# Heavy- and light-chain edits against an Imm50 immunity protein

The target is an Imm50 family immunity protein from Actinokineospora, and the sequence shown may be one domain of it. The binder is an antibody Fv with a heavy and a light chain, each numbered sequentially along the chain shown. Every structure and outcome below is a structure prediction model's view of the interface; nothing was measured at the bench.

Target sequence: MTADLTEAISGLDLINLHWDDRGAELSVSFEGPLKRPFSPDEPDHDHVRLRLSFTGVSEFRVRGWSHIPIDSATVTQTADGVEATFTGPATSAEVTARSVELLAVSTFRLAAP

Starting design: VH: EVKLLESGPGLVQPSQTLSLTCTVSGFPVALYRVSWVRQPPGKGLEWIAAIALFDRKLYNSALKSRLSINRDTSKSQVFLKMNSLQTEDTAIYFCTRGHDEPAFYYWGPGTMVTVSS VL: DIQMTQSPPSLSASLGDKVTITCQASQDIRNKLAWYQQKPGKAPRQLIRYASELMLGTPSRFSGSGSGRDFSFSISNVASEDIASYYCLQYGGLLTFGAGTKLEIK

Modelled complex:
């Protein structure tokens, strides 16, 4: 299970972090080239966008923020909840939470500039 | 395309255990929350249970002592068991999945369960 | 647990009317509220998420508003195809439906 989620987000760019203090919730959005286990919504879609929602967040730490992609992501289940780490050349984010869900998965065709 | 399909016994007797299966396609069942919702004839909707990422299990508090939810990711199936059935458990049982929030956007057609001696 | 109080339990309207249904949560759920339409013999259809955001395919005559504990759902220009039962669902904690509102056309 843990390896499947980490594998699913591997190689995707971290594009958004949204913190909601009232509910101790953190949403983290990723996008990048379409890959397993995701299927395209349309036959010509070559990219995926997804969102992880962390609830019951007890620790959230971000150092640096950049449009440069992350190099690695891990999400692991612990005895007390989940721990996540997202790292890139200019970004490091760490999350400790009670739970995590994969909520939004969509696919799209990347438009040429 | 996201699809969910319920299957169950139809008629069961009081005190028996209900076993329901939700067979899904179009999404990886291990990564998404799948819920069970029931509706007694002529009455409102009631959420029963869910199974989510990392096999986390959520139960309706009033029913929790009688419920067990599990899944088999290799078969793309979610299972609900309910012990100690009573006539009040007579309902249509739906399995559902959310869209971009933990609500109920995709629904199966439902399966009728009648608890009667 | 979070209780949802939905009003009214039934509603009779003429074609073209505007109708409003309310839900009140026992605790603050921010905007974690959805609205459903259910026609007889069918599975429910989600119309709205996050209290006010229309799902794809929901006609613009449907609307939702509110946050915190008090929420409203409205249908402007009621049509015959709007005959159904309507339910709110909170998903700020565990999941709780309102008791439902049956809409009829007189």

In the starting model, the heavy chain covered a largely greasy surface. From CDR-H1, Pro28 packed on target Pro37, Ala30 on Met1, Leu31 on Leu5 and Leu102, and Tyr32 on Leu102 and Val105, while Arg33 formed a salt bridge with target Glu101. From CDR-H2, Leu53 packed on target Leu5 and Val100, Phe54 reached Thr2, Val75, Gln77, Val82 and Val100, and Arg56 lay on Ser99. In CDR-H3, the backbone of Asp100 hydrogen-bonded to target Arg51, and Pro102 packed on Leu103. The light chain supplied charge from CDR-L1: Asp28 paired with target Arg22, Arg30 with Asp20 and Glu25, and Lys32 with Glu25.

## Heavy Tyr32Asp/Arg56Asn

This variant put a short acid in CDR-H1 and a neutral amide in CDR-H2. It underperformed the parent in silico by a wide margin. Tyr32 had packed on target Leu102 and Val105, and Arg56 on Ser99; the model placed neither replacement reliably. A likely factor is that a charged Asp suits that greasy pair poorly.

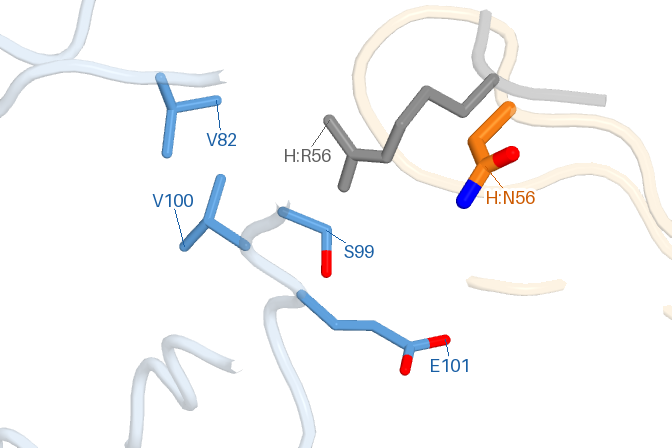
Close-up of heavy Arg56Asn near target Val82, Ser99, Val100 and Glu101, with the old side chain in gray, the new one in orange and the target in blue. Throughout, dashed lines are the polar contacts of just the one model drawn; the discussion ignores those that don't recur across predictions.

## Heavy Leu31Ile/Asp100Ser

Here CDR-H1 received a branched isomer of leucine, and CDR-H3 exchanged an acid for a small polar residue. The variant was predicted to destabilize the complex strongly. Leu31 had packed on target Leu5 and Leu102, and the backbone of Asp100 had bonded to Arg51. Neither new residue had a trustworthy position, and since Ile is about as greasy as Leu, the contacts do not explain the drop.

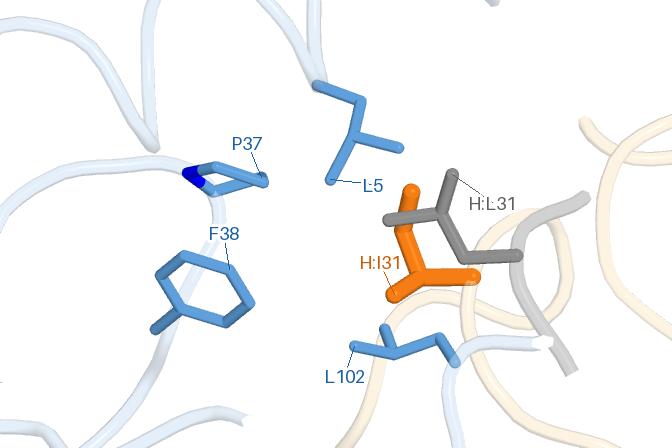
Close-up of heavy Leu31Ile near target Leu5, Pro37, Phe38 and Leu102.

## Heavy Arg33Thr/His99Leu

The edits replaced a basic residue in CDR-H1 with a small neutral one, and a histidine in CDR-H3 with leucine. In silico, the variant fell far behind the parent. Arg33 had held a salt bridge with target Glu101, whereas His99 had made only slight contact with Leu103. The new placements were unreliable, but Thr has no charge with which to replace that bridge, which probably contributed.

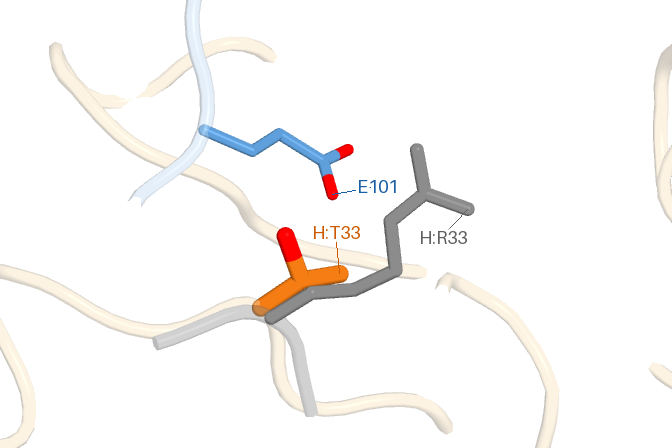
Close-up of heavy Arg33Thr near target Glu101.

## Heavy Leu31Tyr/Asp100Phe

Both edits brought in aromatic rings, one in CDR-H1 and one in CDR-H3. The variant performed on a par with the parent, which was retained. Tyr31 packed on target Ala3, Ala8, Pro37 and Leu102, and its side chain hydrogen-bonded to the backbone of Asp4. Phe100 kept the packing on Ala104 but lost the backbone bond to Arg51. Gains at one position may have offset losses at the other.

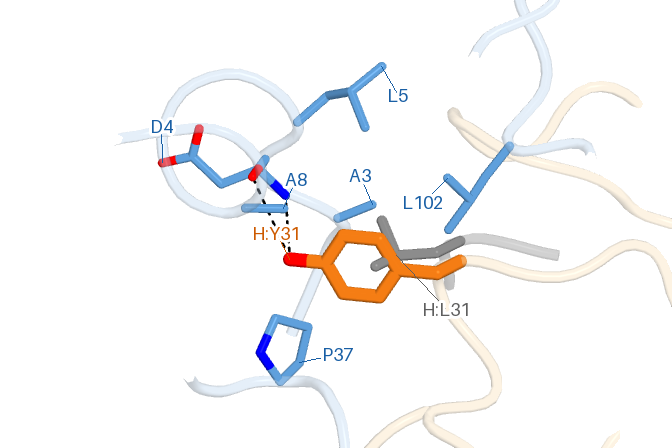
Close-up of heavy Leu31Tyr near target Ala3, Asp4, Leu5, Ala8, Pro37 and Leu102.

## Heavy Tyr32Thr/Arg56Tyr

This variant removed a ring from CDR-H1 and added one in CDR-H2. Its computed ranking was essentially level with the parent's, so nothing was carried forward. Thr32 lost the steady packing on target Leu102 and Val105, while Tyr56 stayed on Ser99, as Arg56 had. Thr is smaller than Tyr but uncharged, which may be why it was tolerated better here than Asp had been.

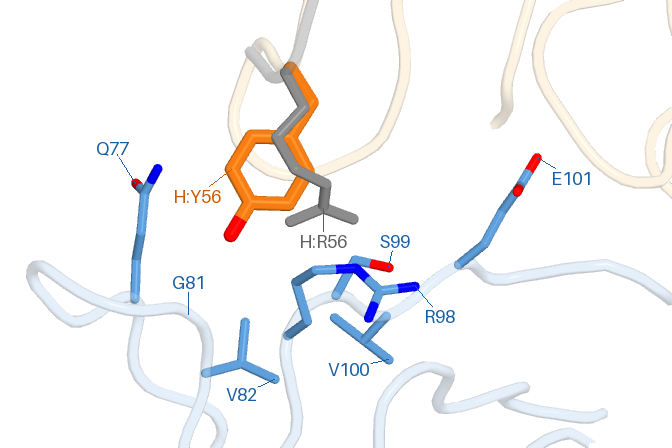
Close-up of heavy Arg56Tyr near target Gln77, Gly81, Val82, Arg98, Ser99, Val100 and Glu101.

## Heavy Arg33Lys/Arg56Phe

One edit kept the positive charge in CDR-H1; the other exchanged charge for a greasy ring in CDR-H2. The variant was predicted to destabilize the complex by a large margin. Arg33 had paired with target Glu101 and Arg56 had packed on Ser99, yet neither replacement settled into a dependable position. Lys could in principle still pair with Glu101, so charge alone does not account for the result.

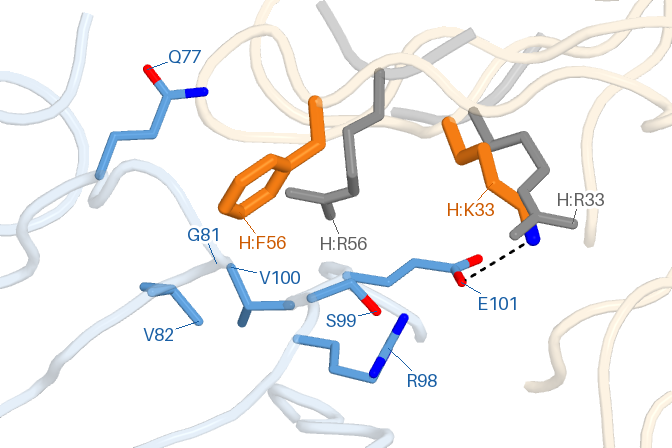
Close-up of heavy Arg33Lys and Arg56Phe near target Gln77, Gly81, Val82, Arg98, Ser99, Val100 and Glu101.

## Heavy Asp100Gly/light Lys32Tyr

The heavy edit stripped a side chain from CDR-H3, and the light edit put a neutral ring in CDR-L1. The outcome was close to even, and the parent stayed in place. Gly100 made only glancing contact around target Arg51, and light Tyr32 lost the salt bridge with Glu25. In partial compensation, perhaps, light Tyr50 gained a hydrogen bond to Arg51, and heavy Ala52 and Leu53 came to pack on Glu101.

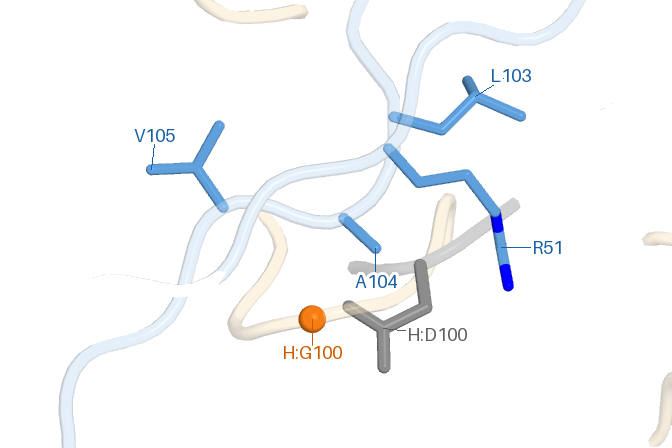
Close-up of heavy Asp100Gly near target Arg51, Leu103, Ala104 and Val105.

## Heavy Leu31His/Phe54Val

Here a more polar ring entered CDR-H1 and a smaller aliphatic residue entered CDR-H2. The variant underperformed in silico, and heavily. Leu31 had covered target Leu5 and Leu102, and Phe54 had spanned Thr2, Val75, Gln77, Val82 and Val100. With no reliable placement for either replacement, the best inference is that the pair filled this greasy surface less well.

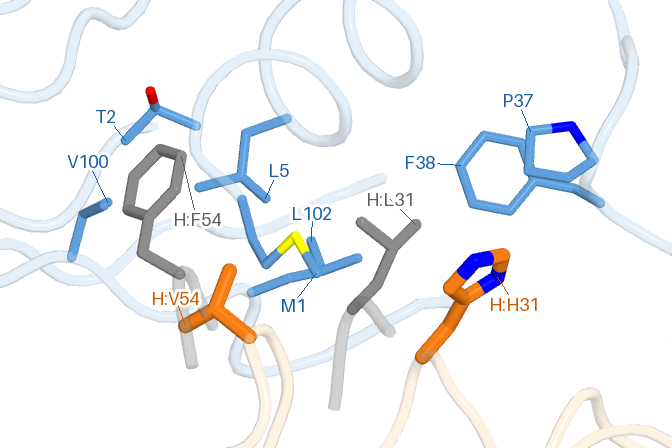
Close-up of heavy Leu31His and Phe54Val near target Met1, Thr2, Leu5, Pro37, Phe38, Val100 and Leu102.

## Heavy Leu31Phe/Phe54Leu

These edits moved an aromatic ring into CDR-H1 and took one out of CDR-H2. The predictions hardly separated this variant from the parent, which remained the reference. Phe31 spread over target Asp4, Leu5, Ala8, Pro37, Phe38 and Leu102, while Leu54 kept only Thr2 and Val100. Broader packing at 31 plausibly balanced the reduced packing at 54.

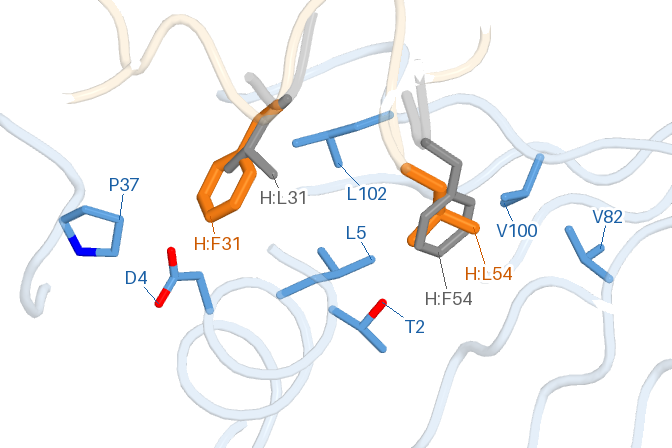
Close-up of heavy Leu31Phe and Phe54Leu near target Thr2, Asp4, Leu5, Pro37, Val82, Val100 and Leu102.

## Heavy Tyr32Phe/light Met55Glu

The heavy edit removed a hydroxyl in CDR-H1, and the light edit put an acid in CDR-L2. This variant outperformed the parent by a large margin in silico and became the new parent. Phe32 kept the packing on target Leu102 and Val105, and light residue 55 had no steady contact before or after. Heavy Asp100 gained a salt bridge with Arg51. Losing a polar group beside greasy residues may have helped, but the contacts do not explain so large a gain.

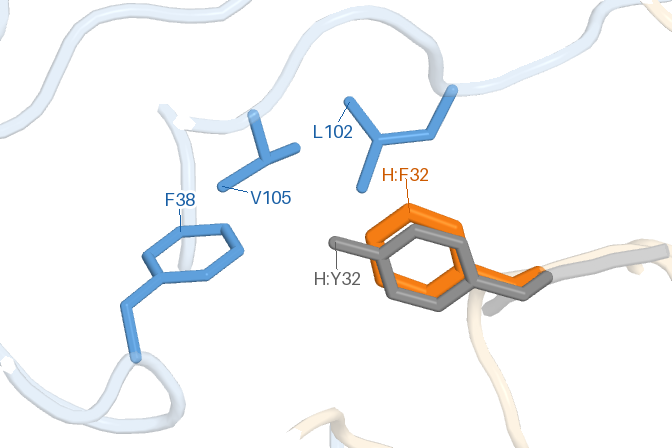
Close-up of heavy Tyr32Phe near target Phe38, Leu102 and Val105.

## Heavy Leu31Tyr/light Tyr50Arg

On the Phe32 parent, Tyr returned to CDR-H1 and an Arg entered CDR-L2. The variant was predicted to stabilize the complex and was carried forward. Leu31 had packed on target Ala3, Leu5, Phe38 and Leu102; Tyr31 covered Ala3, Asp4, Leu5, Ala8, Pro37 and Leu102, and its side chain bonded to the backbone of Asp4. Light Arg50 sat near the like-charged Arg51, an unfavorable feature on its face, so Tyr31 is the likelier contributor, though the two were not separated.

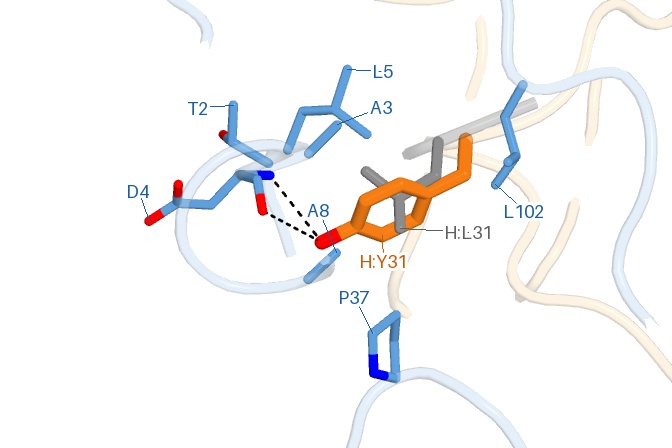
Close-up of heavy Leu31Tyr near target Thr2, Ala3, Asp4, Leu5, Ala8, Pro37 and Leu102.

## Heavy Tyr31Ser/Phe54Ile

This variant placed a small polar residue in CDR-H1 and a branched aliphatic one in CDR-H2. It ranked far below the parent in silico. Ser31 only grazed target Leu5, Pro37 and Leu102 and lost the bond to Asp4. Ile54 still packed on Thr2, Gln77 and Val82, but no longer on Val100. The small Ser probably left much of the surface under Tyr31 uncovered.

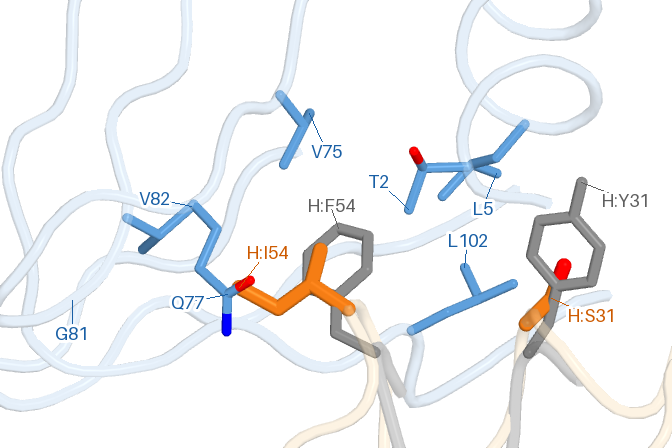
Close-up of heavy Tyr31Ser and Phe54Ile near target Thr2, Leu5, Val75, Gln77, Gly81, Val82 and Leu102.

## Heavy Pro28Leu/Phe54Tyr

The edits exchanged proline for leucine in CDR-H1 and added a hydroxyl to the CDR-H2 ring. The variant outperformed the parent in silico and replaced it. Leu28 kept target Pro37 but lost Phe38; Tyr54 kept Gln77 and Val82 but lost Val100. Elsewhere, heavy His99 gained packing and a backbone-to-backbone hydrogen bond at Ala104. Tyr54 retained an aromatic ring, but the local contacts do not clearly explain the improvement.

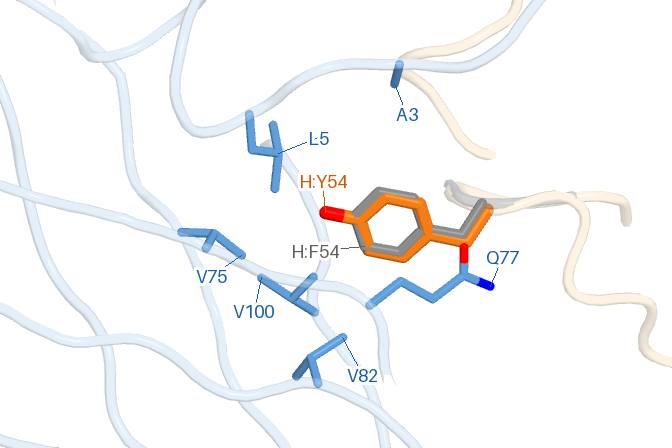
Close-up of heavy Phe54Tyr near target Ala3, Leu5, Val75, Gln77, Val82 and Val100.

## Heavy Tyr54Ser/light Asp28Ser

Both edits installed serine, in CDR-H2 and CDR-L1. The complex was predicted to be strongly destabilized. Ser54 hydrogen-bonded to target Gln77 but gave up the packing there and on Val82, and light Ser28 lost the salt bridge with Arg22. Less buried surface and a missing charge pair both plausibly hurt, in shares that cannot be divided.

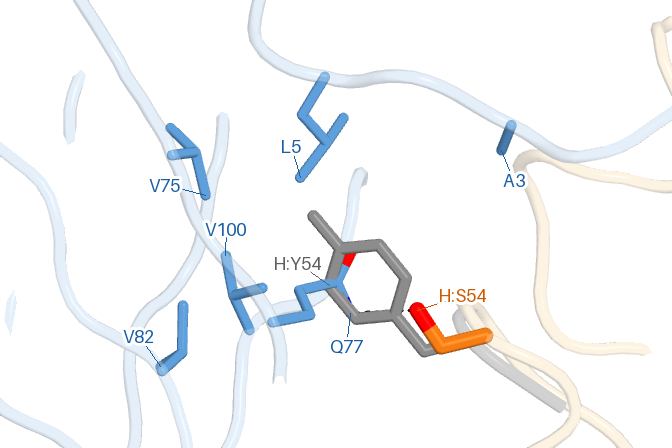
Close-up of heavy Tyr54Ser near target Ala3, Leu5, Val75, Gln77, Val82 and Val100.

## Heavy Arg56Tyr/Pro102Lys

A ring replaced a base in CDR-H2, and a base replaced proline in CDR-H3. The variant plainly underperformed the parent in silico. Tyr56 kept target Ser99 and was free of the like charge of Arg98. Lys102, however, left Leu103 to pack on Glu101, and heavy Glu101 lost its salt bridge with Arg51. The loss of greasy packing at 102 is a plausible cause.

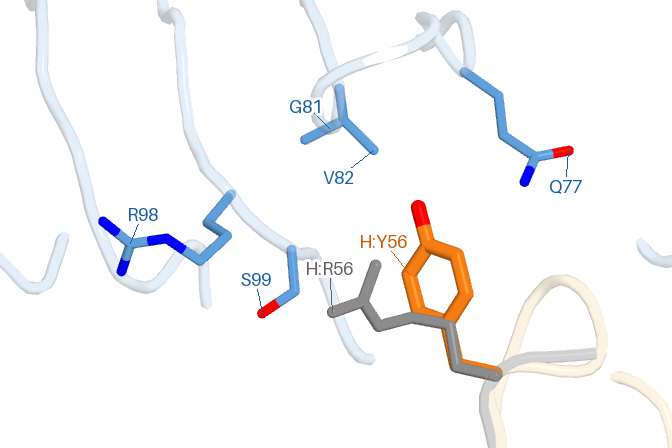
Close-up of heavy Arg56Tyr near target Gln77, Gly81, Val82, Arg98 and Ser99.

## Heavy Arg56Tyr/light Lys32Gly

The same CDR-H2 edit was now joined by a glycine in CDR-L1. In silico, the variant trailed the parent by a wide margin. Arg56 had packed on target Ser99 and light Lys32 had bridged to Glu25; neither new residue was placed dependably. Light Tyr32 had also lost that bridge without a comparable drop, so the added flexibility of Gly may matter as well.

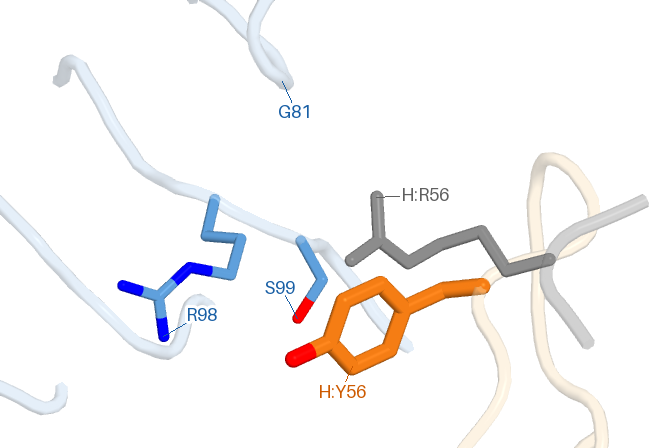
Close-up of heavy Arg56Tyr near target Gly81, Arg98 and Ser99.

## Heavy Leu53Tyr/light Arg30Thr

The heavy edit put a larger aromatic residue in CDR-H2, and the light edit a neutral one in CDR-L1. The variant was predicted to destabilize the complex severely. Tyr53 kept target Ala3 and Leu5, added Val100, and its side chain bonded to the backbone of Leu5. Light Thr30 kept only Arg22, losing the salt bridges with Asp20 and Glu25, which is the likelier source of the harm.

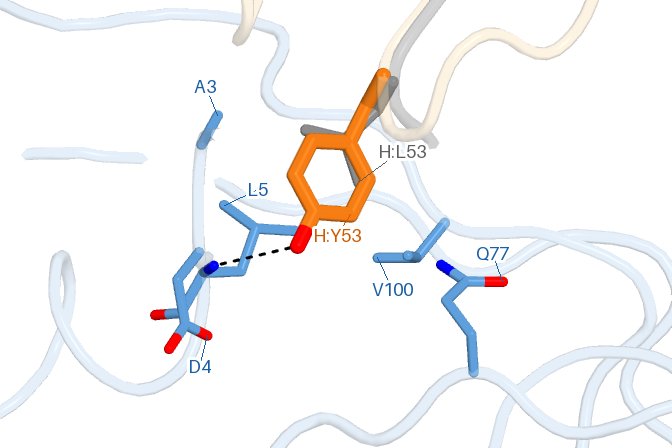
Close-up of heavy Leu53Tyr near target Ala3, Asp4, Leu5, Gln77 and Val100.

## The best design

The overall best was the variant that introduced heavy Pro28Leu/Phe54Tyr, which also carried heavy Leu31Tyr/Tyr32Phe and light Tyr50Arg/Met55Glu. It was predicted to outperform the starting design by a large margin.

Final design: VH: EVKLLESGPGLVQPSQTLSLTCTVSGFLVAYFRVSWVRQPPGKGLEWIAAIALYDRKLYNSALKSRLSINRDTSKSQVFLKMNSLQTEDTAIYFCTRGHDEPAFYYWGPGTMVTVSS VL: DIQMTQSPPSLSASLGDKVTITCQASQDIRNKLAWYQQKPGKAPRQLIRRASELELGTPSRFSGSGSGRDFSFSISNVASEDIASYYCLQYGGLLTFGAGTKLEIK

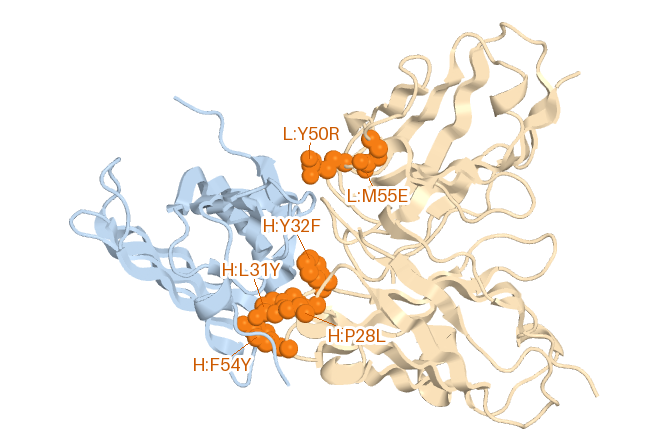
The whole final complex, with the target in pale blue, the binder in pale orange and the side chains that differ from the start as orange spheres.

## What this target wants from a binder

The predictions favor a broad side chain at heavy 31, above target Leu5, Pro37 and Leu102. Tyr was level in one pairing and better in another, and Phe was level; Ile, His and Ser all accompanied large losses. At heavy 32, beside Leu102 and Val105, they favor Phe and argue against Asp, while Thr was tolerated.

At heavy 54, near Gln77 and Val82, Tyr came with a gain and Leu held level, whereas Val, Ile and Ser appeared in variants that did much worse. Arg is the choice to keep at heavy 33, facing Glu101, since neither Thr nor Lys came through. Heavy 56 offers less certainty: Tyr ranged from neutral to poor depending on its partner, and Asn and Phe fell in failing pairs. Heavy Pro102 looks worth keeping against Leu103, while heavy 100 accepted Phe and Gly in level variants.

On the light chain, the predictions favor charges that complement the target: Asp28 toward Arg22, and Arg30 toward Asp20 and Glu25. Lys32 also pairs with Glu25, although Tyr was tolerated there and Gly was not. Because every edit was tested in a pair, these remain modelled tendencies, not isolated effects.